An arginine sits in a short, glycine-rich turn on our target, a cyclic nucleotide-binding domain-containing protein from Pseudonocardiales. The binder facing it is an antibody Fv, made of a VH and a VL chain. Every structure and binding effect described here is computed, and none is measured.

Target sequence: MSSPPAPGLYCVFRRREVVIPAGDQLPYVDEDWADALVVVASGEVDLCCSRGGSRRFGPGSLLFFVGLGLVALRNPGLGPTVLVAHSRS

Starting Fv: VH: QVQLVQSGAEVKKPGSSVKVSCKASGDTSNIYTSSWVRQAPGQGLEWMGGINLLRGKPNYAPKFQDTVTITADKSTNTVYMEMRSLRSEDTAVYYCASFGYSNDDGDLVAPWGQGTLVTVSS VL: QSALTQPASVSGSPGQSITISCTGTSSDFGDYSEVSWYQQHPGKAPKLMIFDVSKRPSGVSNRFSGSKSGNTASLTISGLQVEDEADYYCSSASGIRKVDVFGGGTKLTVL

Predicted starting complex, target first:
């Protein structure tokens, strides 16, 4: 029987885009963003915490969302916000 | 506007359980978490636990982890707190409080229920 | 869970400023912890006055301000009014630790 390739030499990332319309927001749970490296590709995003605290990030920001206690991702701007998530799963 | 309306006062015997409801009305689409906070007569506020409403996952203060169960029913916009093995020192007003953001302007929405008096006496 | 430390009472005269302190541990006030302040009049549910250390919800007077330095948060009420007489609670919440902690409460008397 032939052996499969040696898979430990390669990384495979899944890529997805998430668009948040202007002035809109998405509910957040860690499970939807597991092991994702997130790039703010355009627009701004507010990372919103459980008691109203928030932090704003603009284009080019490189973010890990999991474990920060987020409850929502909000677009504070007048145009769409595009997030690109790269994850192994 | 979000309003929280809690179930009515209860009188319980030691060793029994109580289940208090908290129904949300109004623009509830962006309410993301709810908490239960109690206040014994003449005492301060004590956080008991909370629940993430999107996934239904509760978490509890260590003191209440073995006696309290928090659940949510999305179809009725109602959160429940059940406390078992009641003792006289559990006599308190029990509040629900929620947190989210308004659809209109993204402002904080942090309503509290009116409170539910639970009296535990023999 | 331990309570945050607040003075039992403070007092002030109408028009003056007062400050209520709230002291916790480094884990209570660490990164990603949110500090809130609540006002409670007798027989009423608490009302959120300050969130995320220093922000005010819509409808809350700018006479209320919040700050934090190290392990001590502060609520300042300027231009004190008779209706400000109430109990005040601080809290620290962390989505990371999934624990909220309240202070013991402070009774504000307006003389």

Residues are numbered sequentially along each chain, with no antibody numbering scheme. Binder residues carry a VH or VL label. Each variant is built on the incumbent, the best design so far, and compared with it.

## VL position 34

Q: What does VL Glu34→Asp do? The glutamate lies against target Cys49 and Arg51 and hydrogen-bonds to the backbone from Ser50 through Gly53.

A: It is predicted to impair binding, and the variant has no reliable pose. Aspartate keeps the charge but is one carbon shorter, so it probably cannot reach the turn's backbone as well.

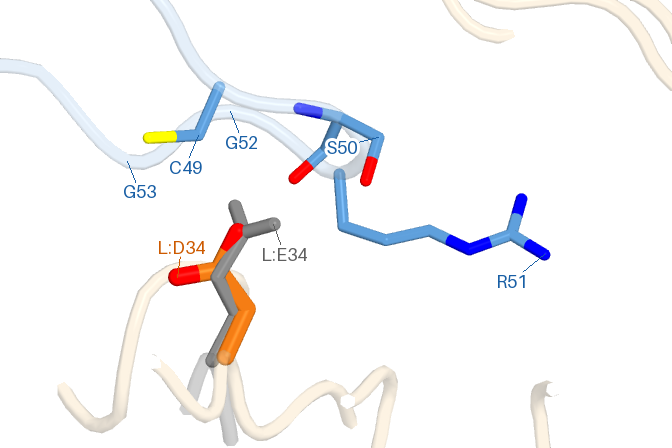
VL Glu34→Asp beside target Cys49 to Gly53, with the old side chain in gray, the new one in orange and the target in blue. Here and below, any dashes link polar atoms that lie close in one sampled model; the text counts only contacts that most of the models share.

## VL position 52

Q: VL Asp52 rests on target Gly53 and forms a salt bridge with target Arg55. How does VL Asp52→Phe fare?

A: This mutation is predicted to destabilize the complex, with no dependable pose to inspect. The charge is gone, but the trouble could as easily be a bulky ring crowding the turn.

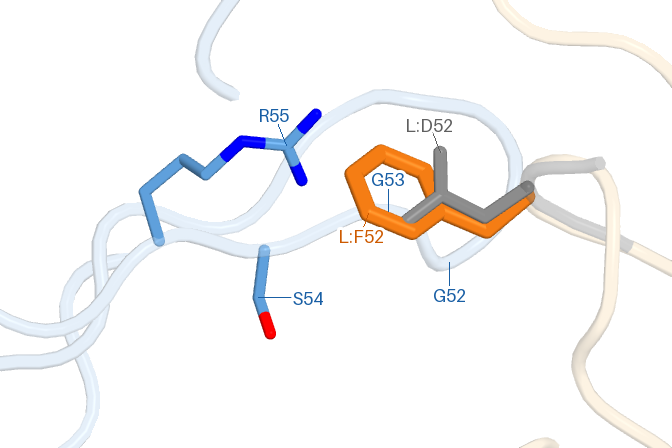
VL Asp52→Phe, overlaid on the earlier design's pose, near target Gly52 to Arg55.

## VH position 30

Q: VH Asn30 only grazes target Gln25. What comes of VH Asn30→Lys?

A: Predicted binding is essentially unchanged, and the incumbent stays. The lysine finds no lasting contact, so it may simply point into solvent.

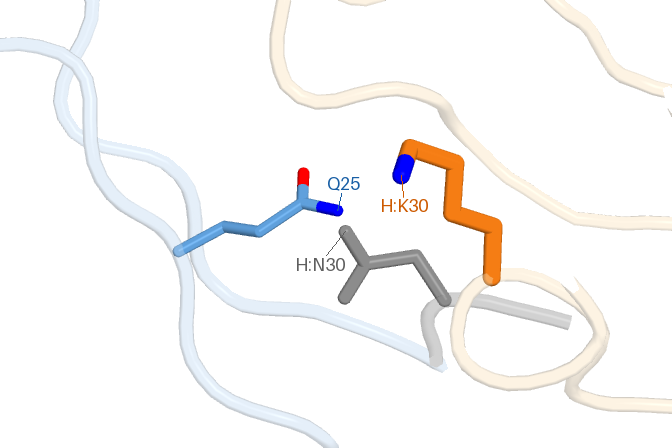
VH Asn30→Lys near target Gln25.

## VH position 102

Q: What about VH Ser102→Thr, at another residue that just brushes target Gln25?

A: It is predicted to leave binding about the same and is not kept. The threonine's backbone hydrogen-bonds to Gln25, while VL Asp52 loses its salt bridge to target Arg55. These shifts may cancel, or both may matter little.

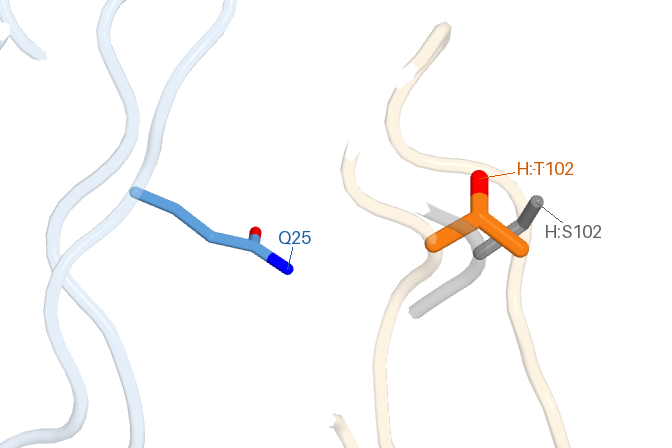
VH Ser102→Thr near target Gln25.

## VL position 36

Q: VL Ser36 makes glancing contact with target Arg51. What happens with VL Ser36→Arg?

A: The variant is predicted to impair binding and settles into no convincing pose. A long, positive side chain probably crowds and repels Arg51. A residue that hardly touches the target can still have little room to grow.

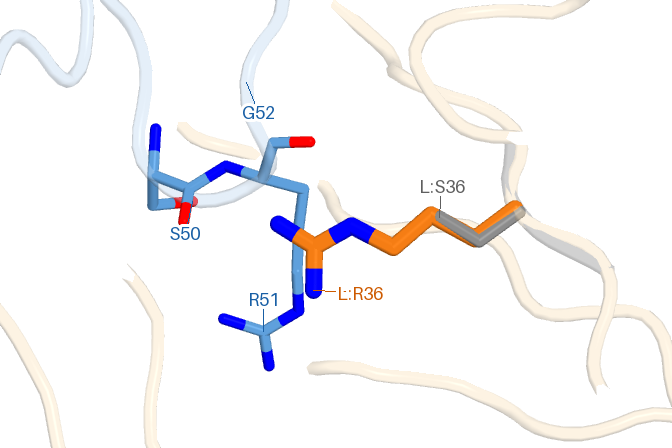
VL Ser36→Arg, overlaid on the earlier design's pose, near target Ser50, Arg51 and Gly52.

## VL position 51

Q: The framework residue VL Phe51 leans on target Gly52. What is the effect of VL Phe51→Asn?

A: It is predicted to improve binding, and this variant becomes the incumbent. The asparagine hydrogen-bonds to the backbone of target Arg51. Nearby, VH Tyr101 gains packing on target Cys49 and a hydrogen bond to the Gly53 backbone, and VH Leu108 meets Arg51. VH Phe99 loses contact with target Ser50, and the VL Asp52 salt bridge goes.

Glycine leaves a turn's backbone exposed, so a small polar group plausibly suits this spot better than a ring, and may let its neighbors settle closer.

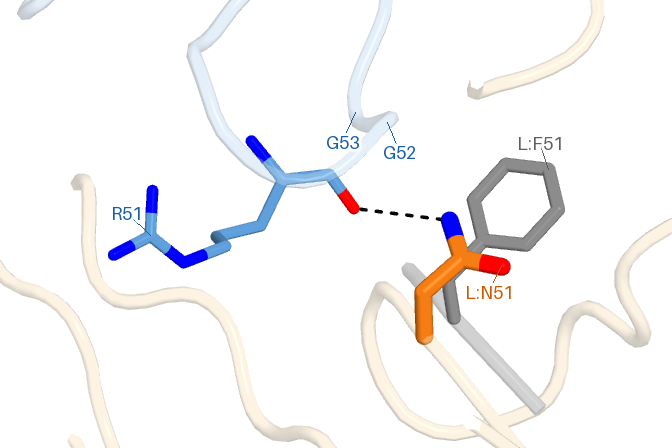
VL Phe51→Asn beside target Arg51, Gly52 and Gly53.

## VL position 100

Q: VL Asp100 forms a salt bridge with target Arg51. What does VL Asp100→Glu change?

A: The mutation is predicted to stabilize the complex and is carried forward. The salt bridge remains, while VH Asn103 loses a hydrogen bond to target Gln25. Extra reach might ease the pairing, but the contacts offer no clear explanation.

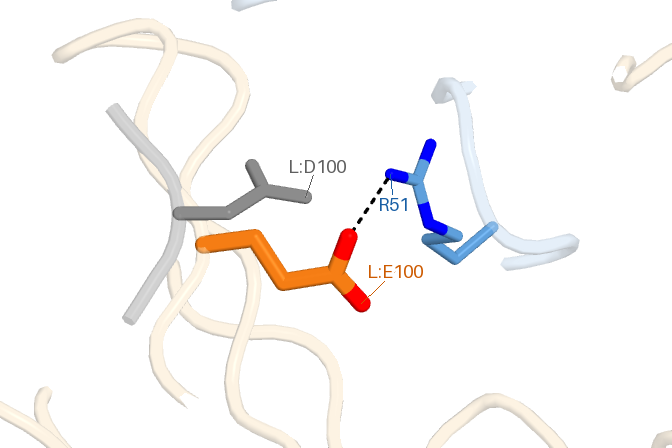
VL Asp100→Glu beside target Arg51.

## VH position 99

Q: The ring of VH Phe99 lies against target Arg51. Does VH Phe99→Tyr make a difference?

A: Predicted binding barely moves, so phenylalanine stays. Tyrosine rests on Arg51 too, which suggests that the ring does the work and the hydroxyl adds little.

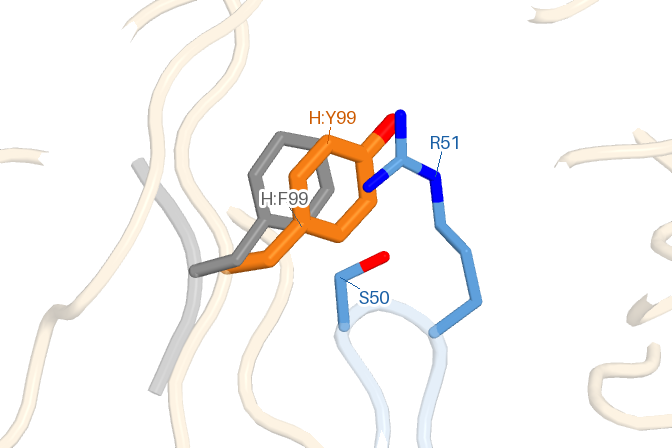
VH Phe99→Tyr beside target Ser50 and Arg51.

## VL position 34 again

Q: In the incumbent, VL Glu34 touches target Cys49 and Arg51 and hydrogen-bonds to the backbone of Arg51, Gly52 and Gly53. How does VL Glu34→Arg compare?

A: It is predicted to impair binding severely, and no trustworthy pose emerges. A carboxylate can accept hydrogen bonds from backbone NH groups, whereas arginine's side chain is a donor and brings positive charge next to Arg51. Taken with the aspartate variant, this suggests that both charge and length matter here.

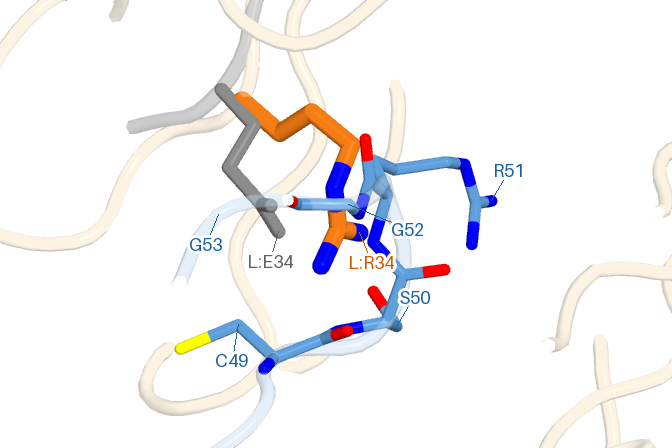
VL Glu34→Arg, overlaid on the earlier design's pose, beside target Cys49 to Gly53.

## VL position 93

Q: VL Ala93 touches target Arg51 with its methyl group. What follows from VL Ala93→Phe?

A: This variant is predicted to improve binding by a large margin and takes over as the incumbent. The phenylalanine covers target Ser50 as well as Arg51. VH Asn103 regains its hydrogen bond to target Gln25, and VL Ile96 leaves target Leu68. The ring probably fills space that alanine left open, and an aromatic face is a good partner for arginine's flat, charged end.

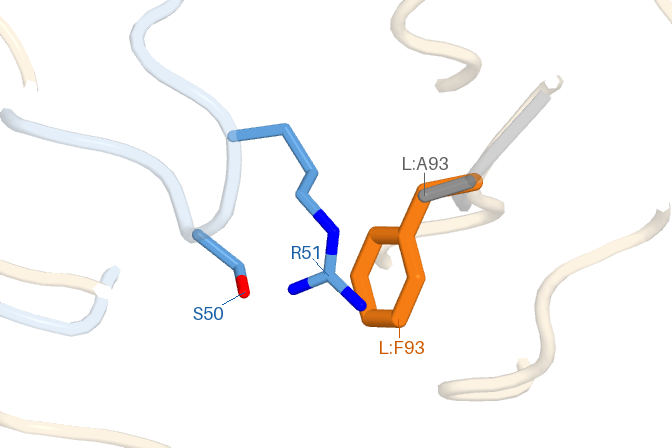
VL Ala93→Phe beside target Ser50 and Arg51.

## VH position 99 again

Q: With VL Phe93 in place, VH Phe99 still rests on target Arg51. What does VH Phe99→Tyr do now?

A: Once more it is predicted to have little effect on binding, and the incumbent holds. Tyrosine keeps the Arg51 contact, and VL Lys55 picks up a hydrogen bond to target Ser54 without evident benefit. Either ring seems to serve.

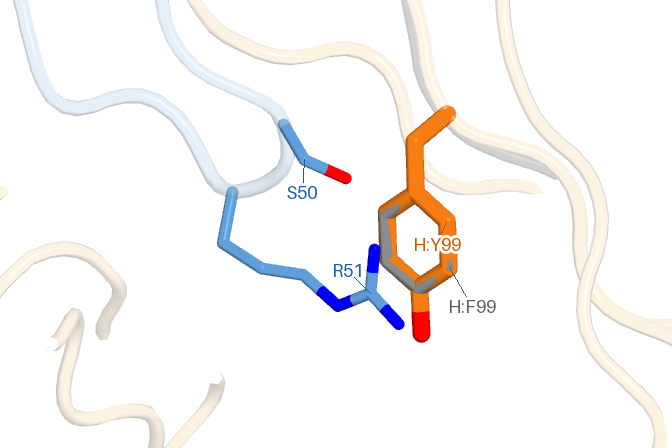
VH Phe99→Tyr in the newer incumbent, beside target Ser50 and Arg51.

## VH position 54

Q: Away from the turn, VH Leu54 sits against target Pro27 and Val29. What is the result of VH Leu54→Glu?

A: It is predicted to stabilize the complex, giving a new incumbent. Glutamate touches the same residues, presumably through its carbon stem, and gains no salt bridge. Its charged tip may be comfortable in solvent, but the contacts do not account for the gain.

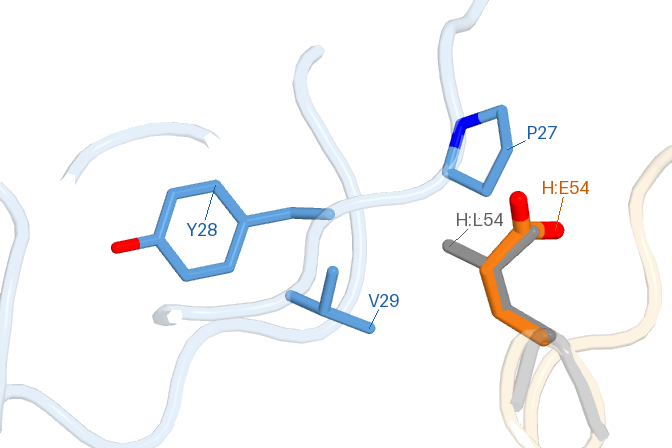
VH Leu54→Glu beside target Pro27, Tyr28 and Val29.

## VH position 32

Q: VH Tyr32 hydrogen-bonds to target Gln25 and nestles against Pro27, Val71 and Ala72. How does VH Tyr32→Met turn out?

A: The swap is predicted to destabilize the complex and is dropped. Methionine touches all those residues but makes no hydrogen bond. VH Asn30 trades its packing on Gln25 for a hydrogen bond, and VH Thr33 reaches target Val71, yet this does not compensate. Tyrosine's rigid ring and polar tip probably fit this mixed patch better than a flexible, nonpolar chain.

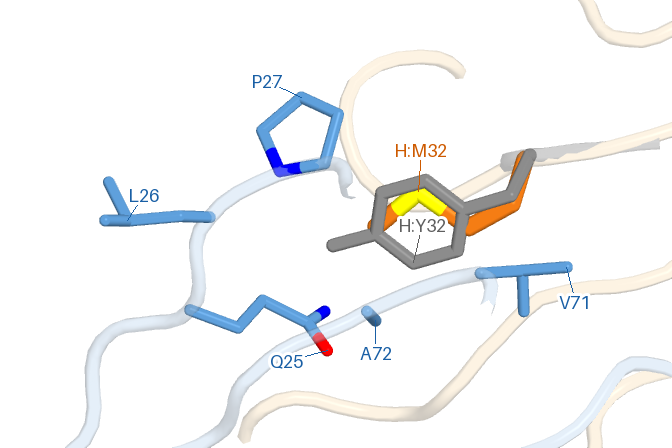
VH Tyr32→Met among target Gln25, Pro27, Val71 and Ala72.

## VL position 51 again

Q: VL Asn51 hydrogen-bonds to the backbone of target Arg51. What about VL Asn51→Thr?

A: The predicted stability of the complex is much the same, so asparagine remains. Threonine also bonds to that backbone, although VH Thr33 loses a hydrogen bond to target Ser50. The position appears to suit a small polar residue, with some freedom as to which.

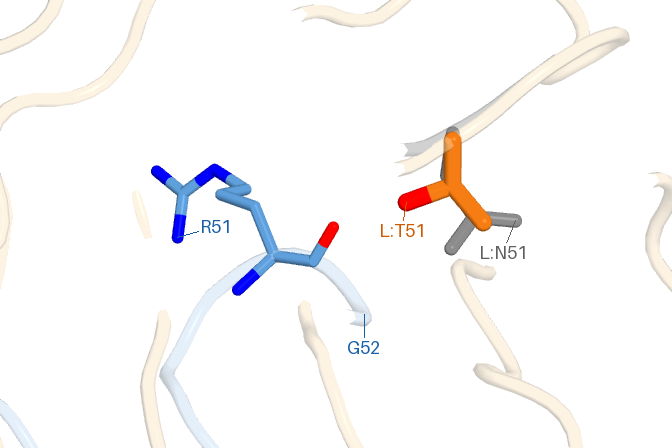
VL Asn51→Thr beside target Arg51 and Gly52.

## VL position 100 again

Q: VL Glu100 pairs with target Arg51. What happens when VL Glu100→Asp restores the starting residue?

A: Binding is predicted to stay about level, and glutamate is retained. Aspartate forms the same salt bridge. Glutamate's earlier advantage may have depended on surroundings that have since changed, so it should not be read as a firm rule about length.

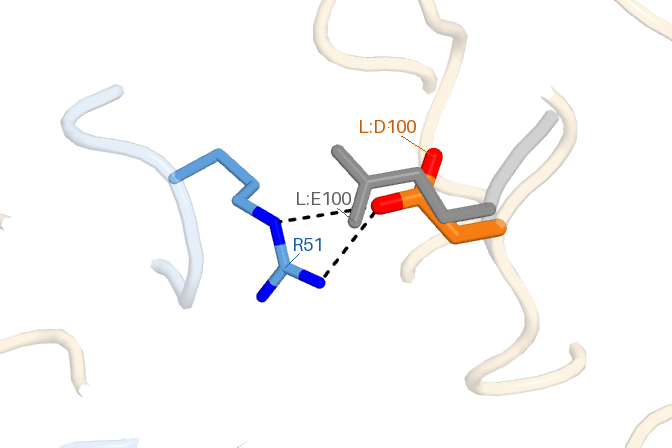
VL Glu100→Asp beside target Arg51.

## VH position 103

Q: VH Asn103 hydrogen-bonds to target Gln25 and, through its own backbone, to target Arg74. What does VH Asn103→Ser bring?

A: It is predicted to make no real difference to binding, and the incumbent stands. Serine only skims target Gly23, Gln25 and Arg74, and VL Asp52 loses contact with target Gly52. The lost hydrogen bonds seem to be worth little, perhaps because water can replace them.

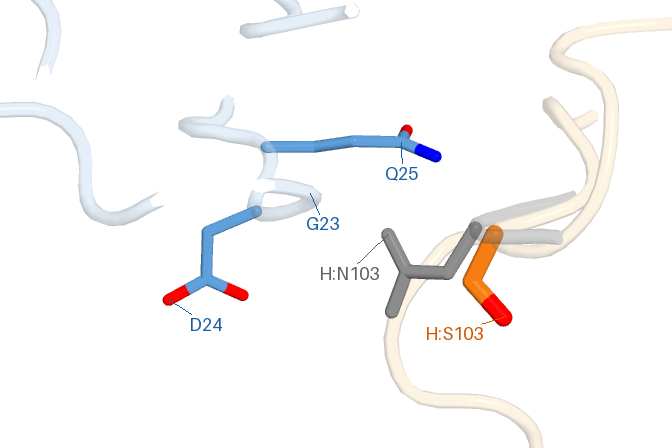
VH Asn103→Ser near target Gly23, Asp24 and Gln25.

## What this target wants

The best design carries VL Phe51→Asn + VL Ala93→Phe + VL Asp100→Glu + VH Leu54→Glu. It is predicted to bind far better than the starting Fv, with a confidently modelled interface.

Final Fv: VH: QVQLVQSGAEVKKPGSSVKVSCKASGDTSNIYTSSWVRQAPGQGLEWMGGINLERGKPNYAPKFQDTVTITADKSTNTVYMEMRSLRSEDTAVYYCASFGYSNDDGDLVAPWGQGTLVTVSS VL: QSALTQPASVSGSPGQSITISCTGTSSDFGDYSEVSWYQQHPGKAPKLMINDVSKRPSGVSNRFSGSKSGNTASLTISGLQVEDEADYYCSSFSGIRKVEVFGGGTKLTVL

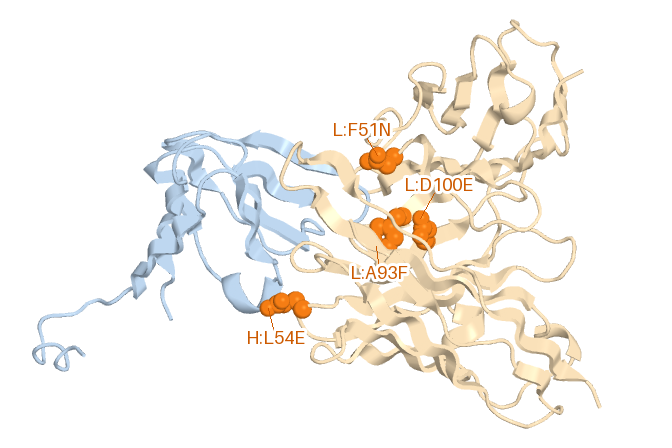
The final complex, with the target in pale blue, the binder in pale orange and the side chains that differ from the start as orange spheres.

The predictions favor a binder built around target Arg51 and its turn. That means aromatic rings against the arginine, with phenylalanine at VL 93 and either phenylalanine or tyrosine at VH 99, and an acid of either length at VL 100. The turn's backbone is best met by glutamate at VL 34 and a small polar residue, asparagine or threonine, at VL 51. VH Tyr101 also grips the turn, though it was never varied.

On the patch around target Pro27, the predictions favor tyrosine at VH 32 and, for unclear reasons, glutamate over leucine at VH 54. VH 30, 102 and 103 tolerate the changes tried. The choices to avoid, by the same predictions, are arginine at VL 34 or 36, a shortened acid at VL 34, phenylalanine at VL 51 or 52, and methionine in place of VH Tyr32.